A site made mostly of loop poses a particular chemical problem: its charged side chains are comfortable in water, and its glycines offer a partner little but backbone. The target here, a carboxypeptidase regulatory-like domain-containing protein from Planctomycetaceae (possibly a single domain of it), presents such a loop beside a patch of strand. No experiments were used, so all structures and binding effects are computed predictions.

The target sequence is: MNSVRQTSLSLFARISMICGLVAFTGCGGSGDPIPMLVPVTGMVEYLGKPLAGAAVSFSPQQAAETGSQRTSLGRTDENGVFTLMYNADYEGAIIGSHIVRISKLEGTDEEPGGEMLPSKYNAQSTLTETVSADGTNDFFFQLKK

The starting antibody Fv is: VH: DVQLQESGPGLVKPSQSLSLTCTVTGYSDIEFLILNWIRQFPGNKLEWMGYIDAFEKTYYNPSLKSRISITRDTSKNQFFLQLNSVTTEDTATYYCAIIHDDLDYWGQGTLVTVSA VL: DIVLTQSPTIMSVSPGEKVTLTCSASSSVSNNLLYWYQQKPGSSPKVWIYSASKLASGVPARFSGSGSGTSYSLTISSMEAEDAASYFCLQTSKAPYTFGGGTKLELK

Structure prediction before any mutation:
Amino acid sequence: MNSVRQTSLSLFARISMICGLVAFTGCGGSGDPIPMLVPVTGMVEYLGKPLAGAAVSFSPQQAAETGSQRTSLGRTDENGVFTLMYNADYEGAIIGSHIVRISKLEGTDEEPGGEMLPSKYNAQSTLTETVSADGTNDFFFQLKK
Amino acid sequence: DVQLQESGPGLVKPSQSLSLTCTVTGYSDIEFLILNWIRQFPGNKLEWMGYIDAFEKTYYNPSLKSRISITRDTSKNQFFLQLNSVTTEDTATYYCAIIHDDLDYWGQGTLVTVSA
Amino acid sequence: DIVLTQSPTIMSVSPGEKVTLTCSASSSVSNNLLYWYQQKPGSSPKVWIYSASKLASGVPARFSGSGSGTSYSLTISSMEAEDAASYFCLQTSKAPYTFGGGTKLELK
Repeated sequence: MNSVRQTSLSLFARISMICGLVAFTGCGGSGDPIPMLVPVTGMVEYLGKPLAGAAVSFSPQQAAETGSQRTSLGRTDENGVFTLMYNADYEGAIIGSHIVRISKLEGTDEEPGGEMLPSKYNAQSTLTETVSADGTNDFFFQLKK
Repeated sequence: DVQLQESGPGLVKPSQSLSLTCTVTGYSDIEFLILNWIRQFPGNKLEWMGYIDAFEKTYYNPSLKSRISITRDTSKNQFFLQLNSVTTEDTATYYCAIIHDDLDYWGQGTLVTVSA
Repeated sequence: DIVLTQSPTIMSVSPGEKVTLTCSASSSVSNNLLYWYQQKPGSSPKVWIYSASKLASGVPARFSGSGSGTSYSLTISSMEAEDAASYFCLQTSKAPYTFGGGTKLELK
């Protein structure tokens, strides 16, 4: 059974919408090669307690072999545990040295406050970690005021 | 040092859109900044308009929420404000600002006059 | 919304006098998210006090901040000519962020 579902029989209309500038050029393709990635996990505490709902970013200080220098992101769970995602599809981070930033907003999702953590952990961070090809990449951050 | 500078048209006609750019220098990874837009009316009243956070999530003043859009372009080290359907009540000096404890920087401000 | 009330709107003070500016909130504000700004004509606001009581870099020691909950103040122990400016409080405890209406401090 070939699914000839032609809900897209207006193919020209969809091509025109995607390529509103030029009909058959890519629409700013993001088919960049994926570099070698390794899994990265960790935990965040603030003032001795697990910090839930914090954003953790690892920004490579040097580009990978593909030229990518993409930041990997994670969010801590109720136990303060995070796993990094390189993008929506791939776990992990580029191998090498990273600047680490950790951010948590005050308030609620509907009425958020300002940044709860000192700037030394985010906008002015000098925290560094090295992501290794053949080591355990499980990092523990104990944040203070 | 981090520096912020607003740019855009100083005169906008009623019912049109106001578009401003905030350019950041002295900071290499603007995607990690929380950037606020603030305006100051004639008579000096300050109003927070909204911000964009490190994940591009936006929070807007309810007084503006149907008219306002805040975006960014990290490749240009820029943030953007758009305010639709302006009236003369939108005449103000517009600032972009970082507000986080001692990390507190405001642009010099740009006056936007809404006049026929 | 958290409404911040500053009064009086204008205050005239002689050199050497003690100055106290107040900022009252309609509901509680986390004191680490309460700011004071100084603004002179033609300039953008500059952070003067953050976290309710911490002086920004370069702010003279004659300034101090205090308060918690719904009541905050900025104090100048001895008024100087360069202190003439408008002063605004700001809360960032929850969105929408709100400013006080300001107090214009003038030298008598």

Numbering is sequential along each chain. Antibody residues are marked heavy or light, and all others belong to the target. At the start, heavy Asp29 and Phe32 meet Arg101 on the strands, heavy Tyr27 and Leu103 lie against Ala123 and Gln124 respectively, and light CDR3 hydrogen-bonds to the backbone from Pro112 to Gly114. Each round is compared with the reference, the best design so far.

Swapped into the reference, heavy D29G + heavy D102R + light S93N severely impairs predicted binding. Heavy Asp29 forms a salt bridge with Arg101 that glycine cannot make, whereas heavy Asp102 and light Ser93 only graze the target. The salt bridge is a plausible culprit, but the variant has no reliable pose and the changes cannot be separated.

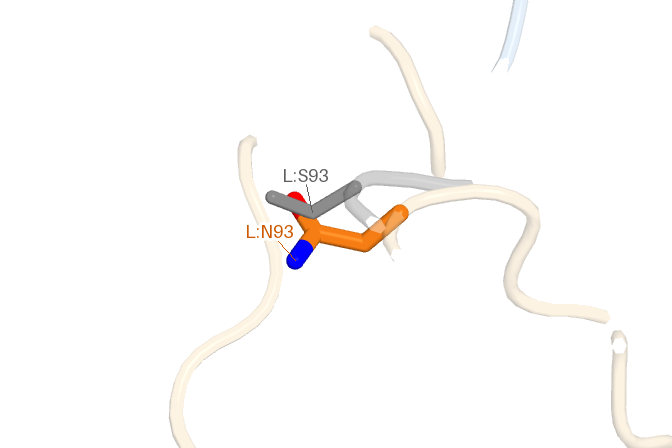
Light S93N, with no target residue near enough to draw; close-ups show the old side chain in gray, the new in orange and target residues in blue. Each close-up shows one of several predicted models, with close polar atoms joined by dashes; only those that persist from model to model count as bonds in the text.

Predicted binding under heavy I34F is greatly impaired. Heavy Ile34, in CDR1, only brushes Leu105, and with phenylalanine the complex cannot be placed with confidence. The ring may be too bulky here, though the contacts do not establish this.

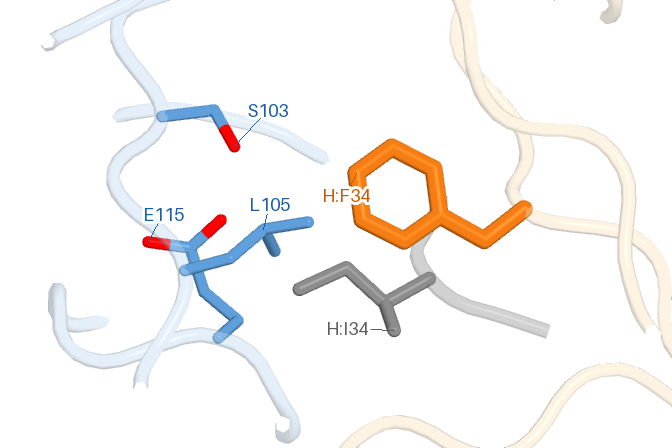
Heavy I34F with Ser103, Leu105 and Glu115.

For the light L33F variant, predicted binding improves. The leucine, in light CDR1, packs against Glu106; phenylalanine keeps that contact and also reaches Gly114 and Met116. A broad, flat ring probably suits both the exposed glycine backbone and the nonpolar methionine. This variant becomes the reference.

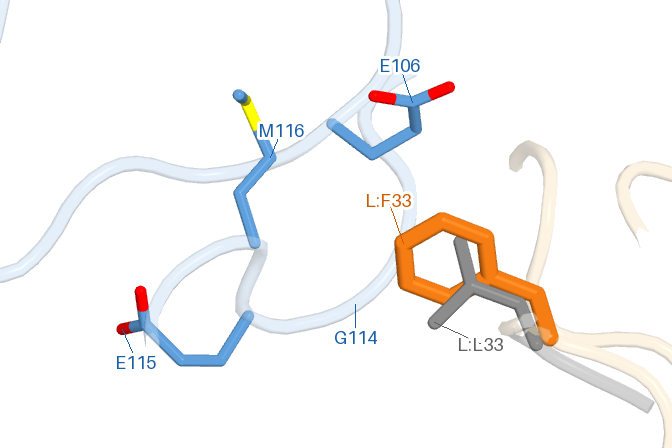
Light L33F with Glu106, Gly114, Glu115 and Met116.

The next round tests heavy Y51Q + heavy L103N, and the computed verdict is detrimental. Heavy Tyr51 hydrogen-bonds to the Gly113 backbone, while glutamine merely skims Leu105 and Pro112. Heavy Asn103 still packs on Gln124 and adds a hydrogen bond to it, but this gain does not rescue the pair.

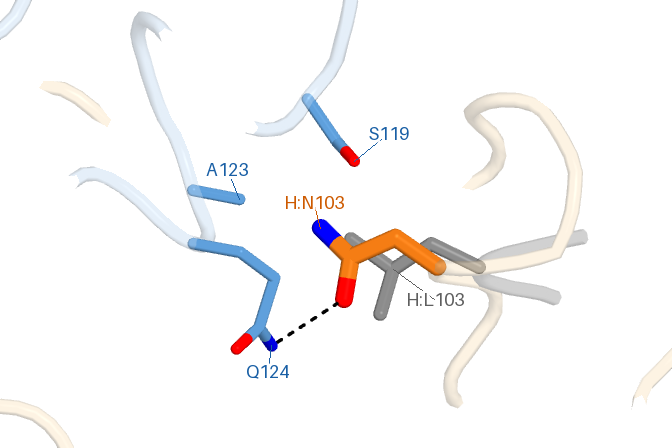
Heavy L103N with Ser119, Ala123 and Gln124.

What heavy L33Y does is sharply reduce predicted binding. Heavy Leu33 makes only glancing contact with Ala123, and the tyrosine variant finds no dependable pose. The contacts offer no explanation, although a large ring could disturb the shape of heavy CDR1.

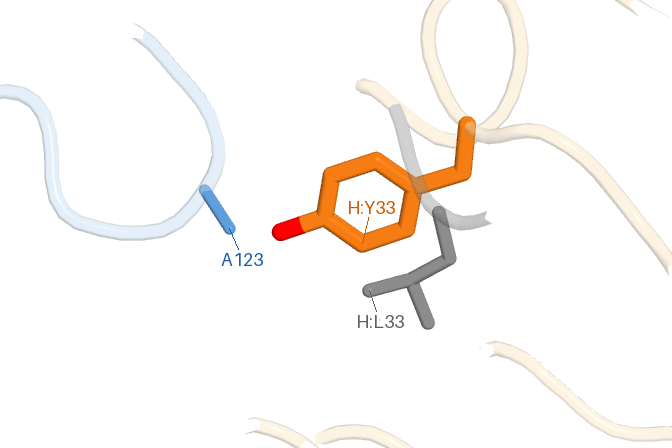
Heavy L33Y with Ala123.

Introduced into the reference, heavy F32W + heavy Y59F + light T92Y greatly impairs modelled binding. Before the changes, heavy Phe32 packs on Ser57 and Arg101, heavy Tyr59 rests on Pro112, and light Thr92 makes a main-chain hydrogen bond with Gly114. Afterwards no pose is trustworthy. Either enlarged side chain might crowd its site, but neither is tested alone.

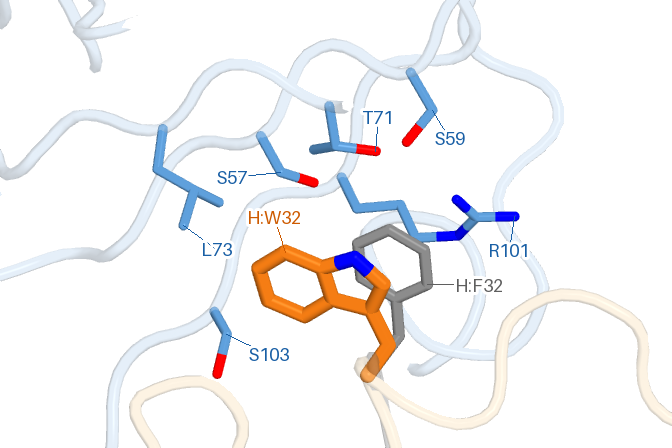
Heavy F32W, laid onto the earlier design's pose, with target residues including Ser57, Ser59 and Arg101.

Binding under heavy F32Y + light F33Y + light Y97Q is predicted to be much weaker. Both phenylalanines gain a hydroxyl at a packing surface, and light Tyr97 gives up the ring that lies on Gly113 and carries its hydrogen bonds to the Gly113 and Gly114 backbone. With the complex again unresolved, blame cannot be assigned.

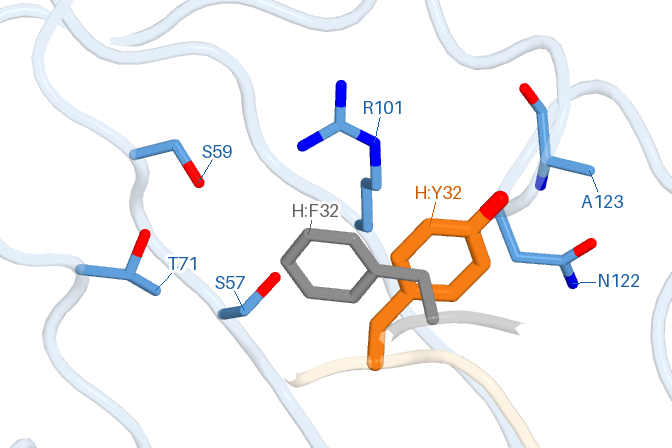
Heavy F32Y with target residues including Ser57, Arg101 and Asn122.

For the heavy Y27L + light N32S + light F33Y variant, predicted binding deteriorates markedly. Heavy Tyr27 packs on Ala123 and hydrogen-bonds to its backbone; leucine holds no lasting contact. Light position 32 stays off the target, while light Tyr33 gains a hydrogen bond to Glu106 and trades Met116 for Glu115. Heavy Tyr51 and light Tyr97 also lose bonds to the glycine backbone. New packing elsewhere apparently cannot offset these losses, and the reference stands.

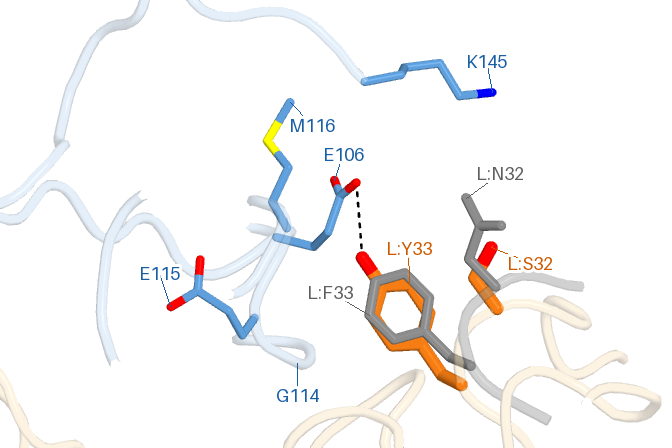
Light F33Y + light N32S with target residues including Glu106, Gly114 and Met116.

The computed verdict on heavy D53Y + heavy L103F is beneficial. Heavy Asp53, in CDR2, scarcely reaches Leu105, whereas tyrosine packs on Leu105 and Ser103 and hydrogen-bonds to the serine. In heavy CDR3, Phe103 extends the leucine's packing from Gln124 to Ala123. Heavy CDR1 gains contacts too, although heavy Tyr51 and light Tyr97 lose backbone bonds. Both rings plausibly fill underused space, and the pair enters the reference together.

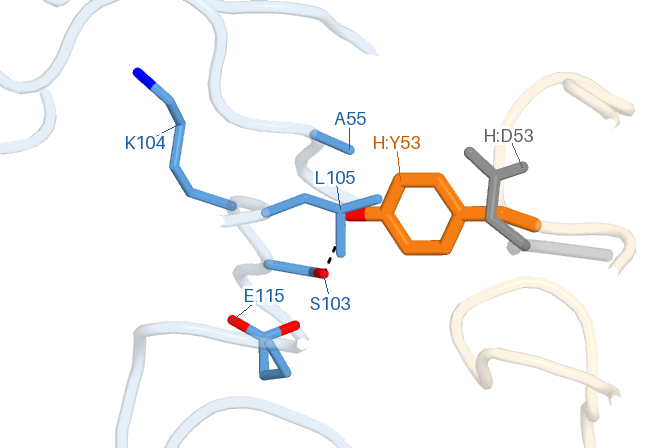
Heavy D53Y with target residues including Ser103 and Leu105.

What heavy L33E + heavy Y59W + light K94S does is reduce expected binding. Heavy position 33 packs on Ala123 as either residue. Heavy Trp59 retains the Pro112 contact and a bond to the Glu110 backbone but stops packing on Glu110, and light Ser94 lacks the lysine's packing on Glu111. Heavy Lys57 also loses its salt bridge with Asp109, and heavy Asp29 its bond to Thr71. Adding an acid and removing a base may be unfavorable near so acidic a loop.

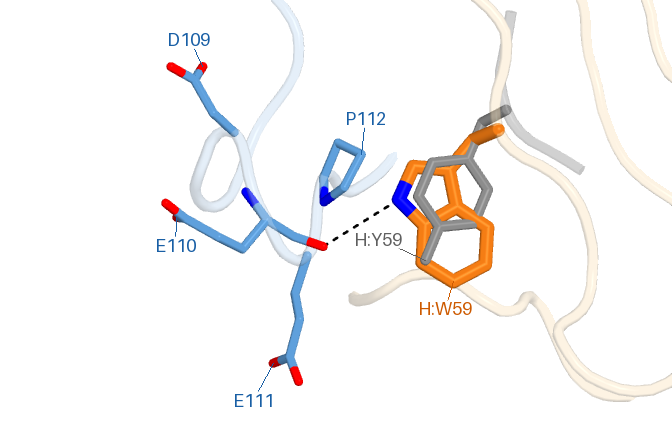
Heavy Y59W with Asp109, Glu110, Glu111 and Pro112.

Placed in the reference, light S93Q + light Y97W does not appreciably alter predicted binding. Light Gln93, like the serine, only grazes the loop. Light Trp97 packs on Gly113 and Gly114, and bonds to the backbone of Pro112 instead of Gly113. A different aromatic seems acceptable here, but neither change is kept.

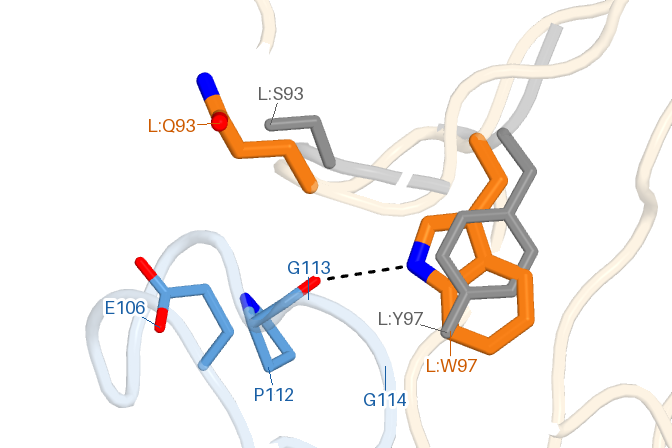
Light Y97W + light S93Q with Glu106, Pro112, Gly113 and Gly114.

Modelled binding under heavy H100Q + light A95V is improved. Heavy His100 packs on Glu115 and Ser119 and bonds to the Leu117 backbone; glutamine keeps Glu115 and hydrogen-bonds to Asn122 instead, pairing amide with amide. Light Val95 preserves the alanine's packing and main-chain bond with Pro112, and its larger side chain also reaches Glu111. Nearby bonds rearrange, with heavy Tyr51 regaining Gly113. Either change may account for the gain, and both are carried forward.

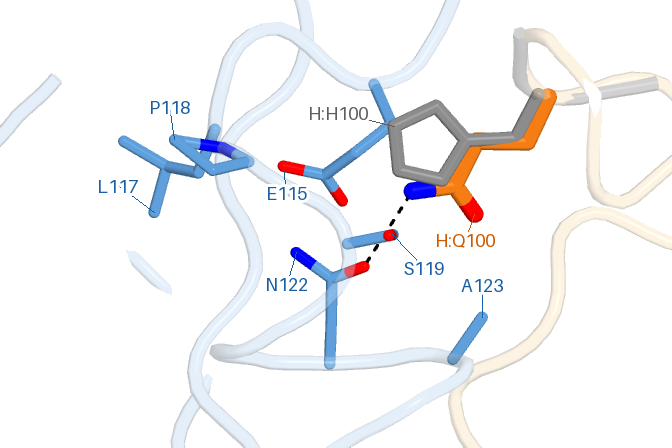
Heavy H100Q with target residues including Glu115, Leu117, Ser119 and Asn122.

For the light Y97F variant, binding probably persists unchanged. Removing the hydroxyl removes a hydrogen bond to the Gly114 backbone, while the ring still lies on Gly113. Together with the tryptophan result, this suggests that the aromatic face matters more than the bond. The reference keeps its tyrosine.

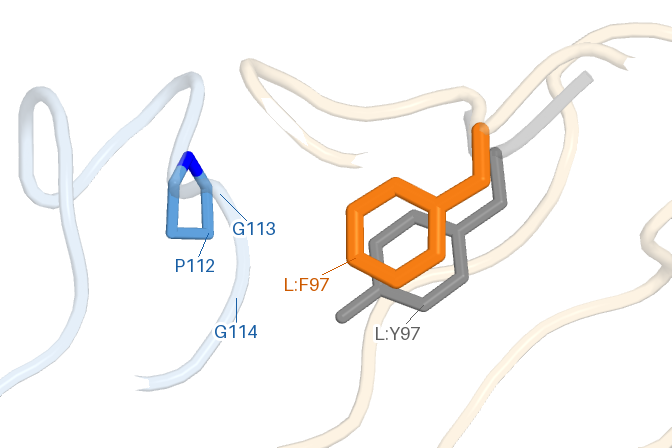
Light Y97F with Pro112, Gly113 and Gly114.

With heavy F103N + light F33Y, the computed verdict is detrimental. Heavy Asn103 hydrogen-bonds to Gln124 but abandons Ala123, and heavy Tyr27 loses its bond to that residue's backbone. Light Tyr33 bonds to Glu106 but leaves Met116. Each change swaps nonpolar packing for a polar interaction that water could equally supply, which may explain why every variant carrying either one fares worse.

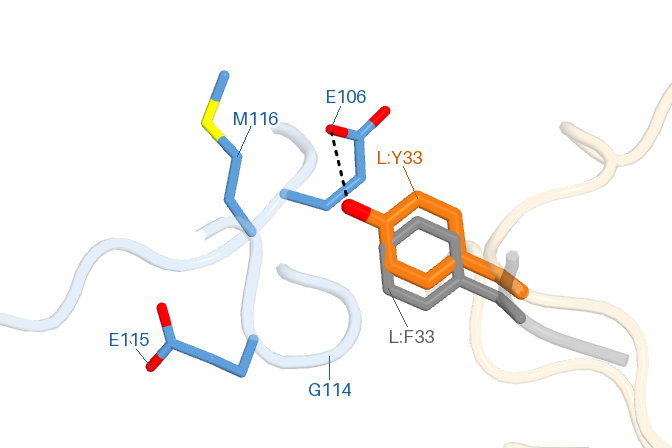
Light F33Y with Glu106, Gly114, Glu115 and Met116.

What heavy A54Q + heavy F55T + heavy E56G does is boost predicted binding. Heavy Phe55 packs on Ala55, Leu73, Gly74 and Arg75, none of which threonine steadily contacts. Heavy position 54 remains marginal, heavy position 56 stays off the target, and heavy Asp29 loses bonds to Ser59 and Thr71. The contacts therefore do not explain the gain; removing an acid or relaxing the CDR2 turn might contribute. This variant becomes the reference.

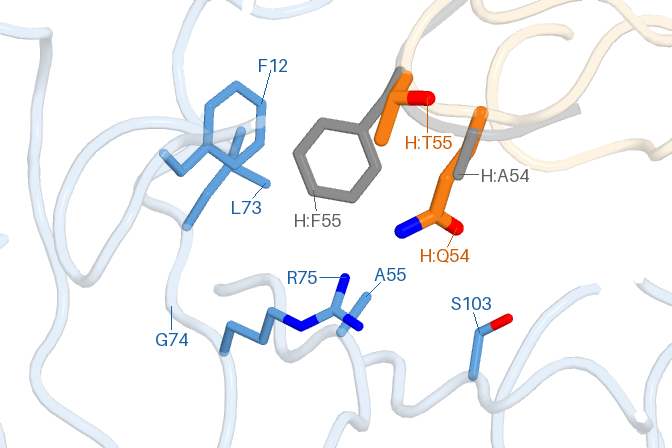
Heavy F55T + heavy A54Q with target residues including Ala55, Leu73, Gly74 and Arg75.

The best design overall combines heavy D53Y + A54Q + F55T + E56G + H100Q + L103F with light L33F + A95V. Its interface is modelled with confidence, and its predicted binding is far better than that of the start.

Its sequence is: VH: DVQLQESGPGLVKPSQSLSLTCTVTGYSDIEFLILNWIRQFPGNKLEWMGYIYQTGKTYYNPSLKSRISITRDTSKNQFFLQLNSVTTEDTATYYCAIIQDDFDYWGQGTLVTVSA VL: DIVLTQSPTIMSVSPGEKVTLTCSASSSVSNNFLYWYQQKPGSSPKVWIYSASKLASGVPARFSGSGSGTSYSLTISSMEAEDAASYFCLQTSKVPYTFGGGTKLELK

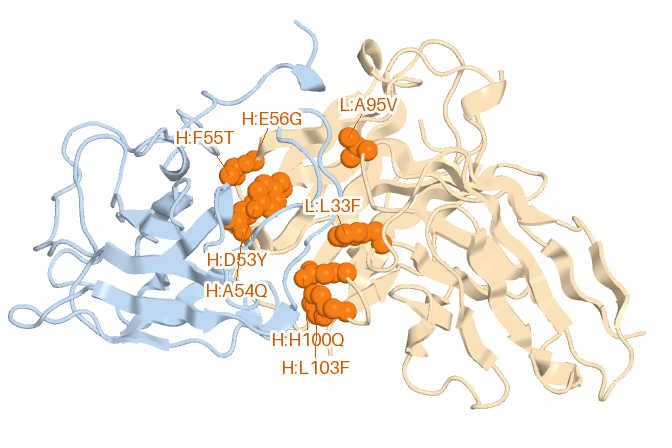
The whole final complex, with the target in pale blue, the binder in pale orange and side chains that differ from the start as orange spheres.

For this target, the predictions favor aromatic faces laid against the loop: phenylalanine at light 33 over Glu106, Gly114 and Met116, and a ring at light 97 over Gly113, with or without a hydroxyl. Backbone hydrogen bonds come from the main chain of light Thr92 and Val95 and from heavy Tyr27, Tyr51 and Tyr59. On the strands, the favored design keeps an acid at heavy 29 and phenylalanine at heavy 32 against Arg101, with heavy Tyr53 at Ser103 and Leu105. It places heavy Gln100 at Asn122 and heavy Phe103 across Ala123 and Gln124, and needs no ring at heavy 55.

The predictions most clearly disfavor tyrosine at heavy 33 and phenylalanine at heavy 34. On the weaker evidence of combined changes, they also argue against enlarging heavy Phe32, removing the tyrosines at heavy 27 and 51, or trading packing for a hydrogen bond at light 33 and heavy 103.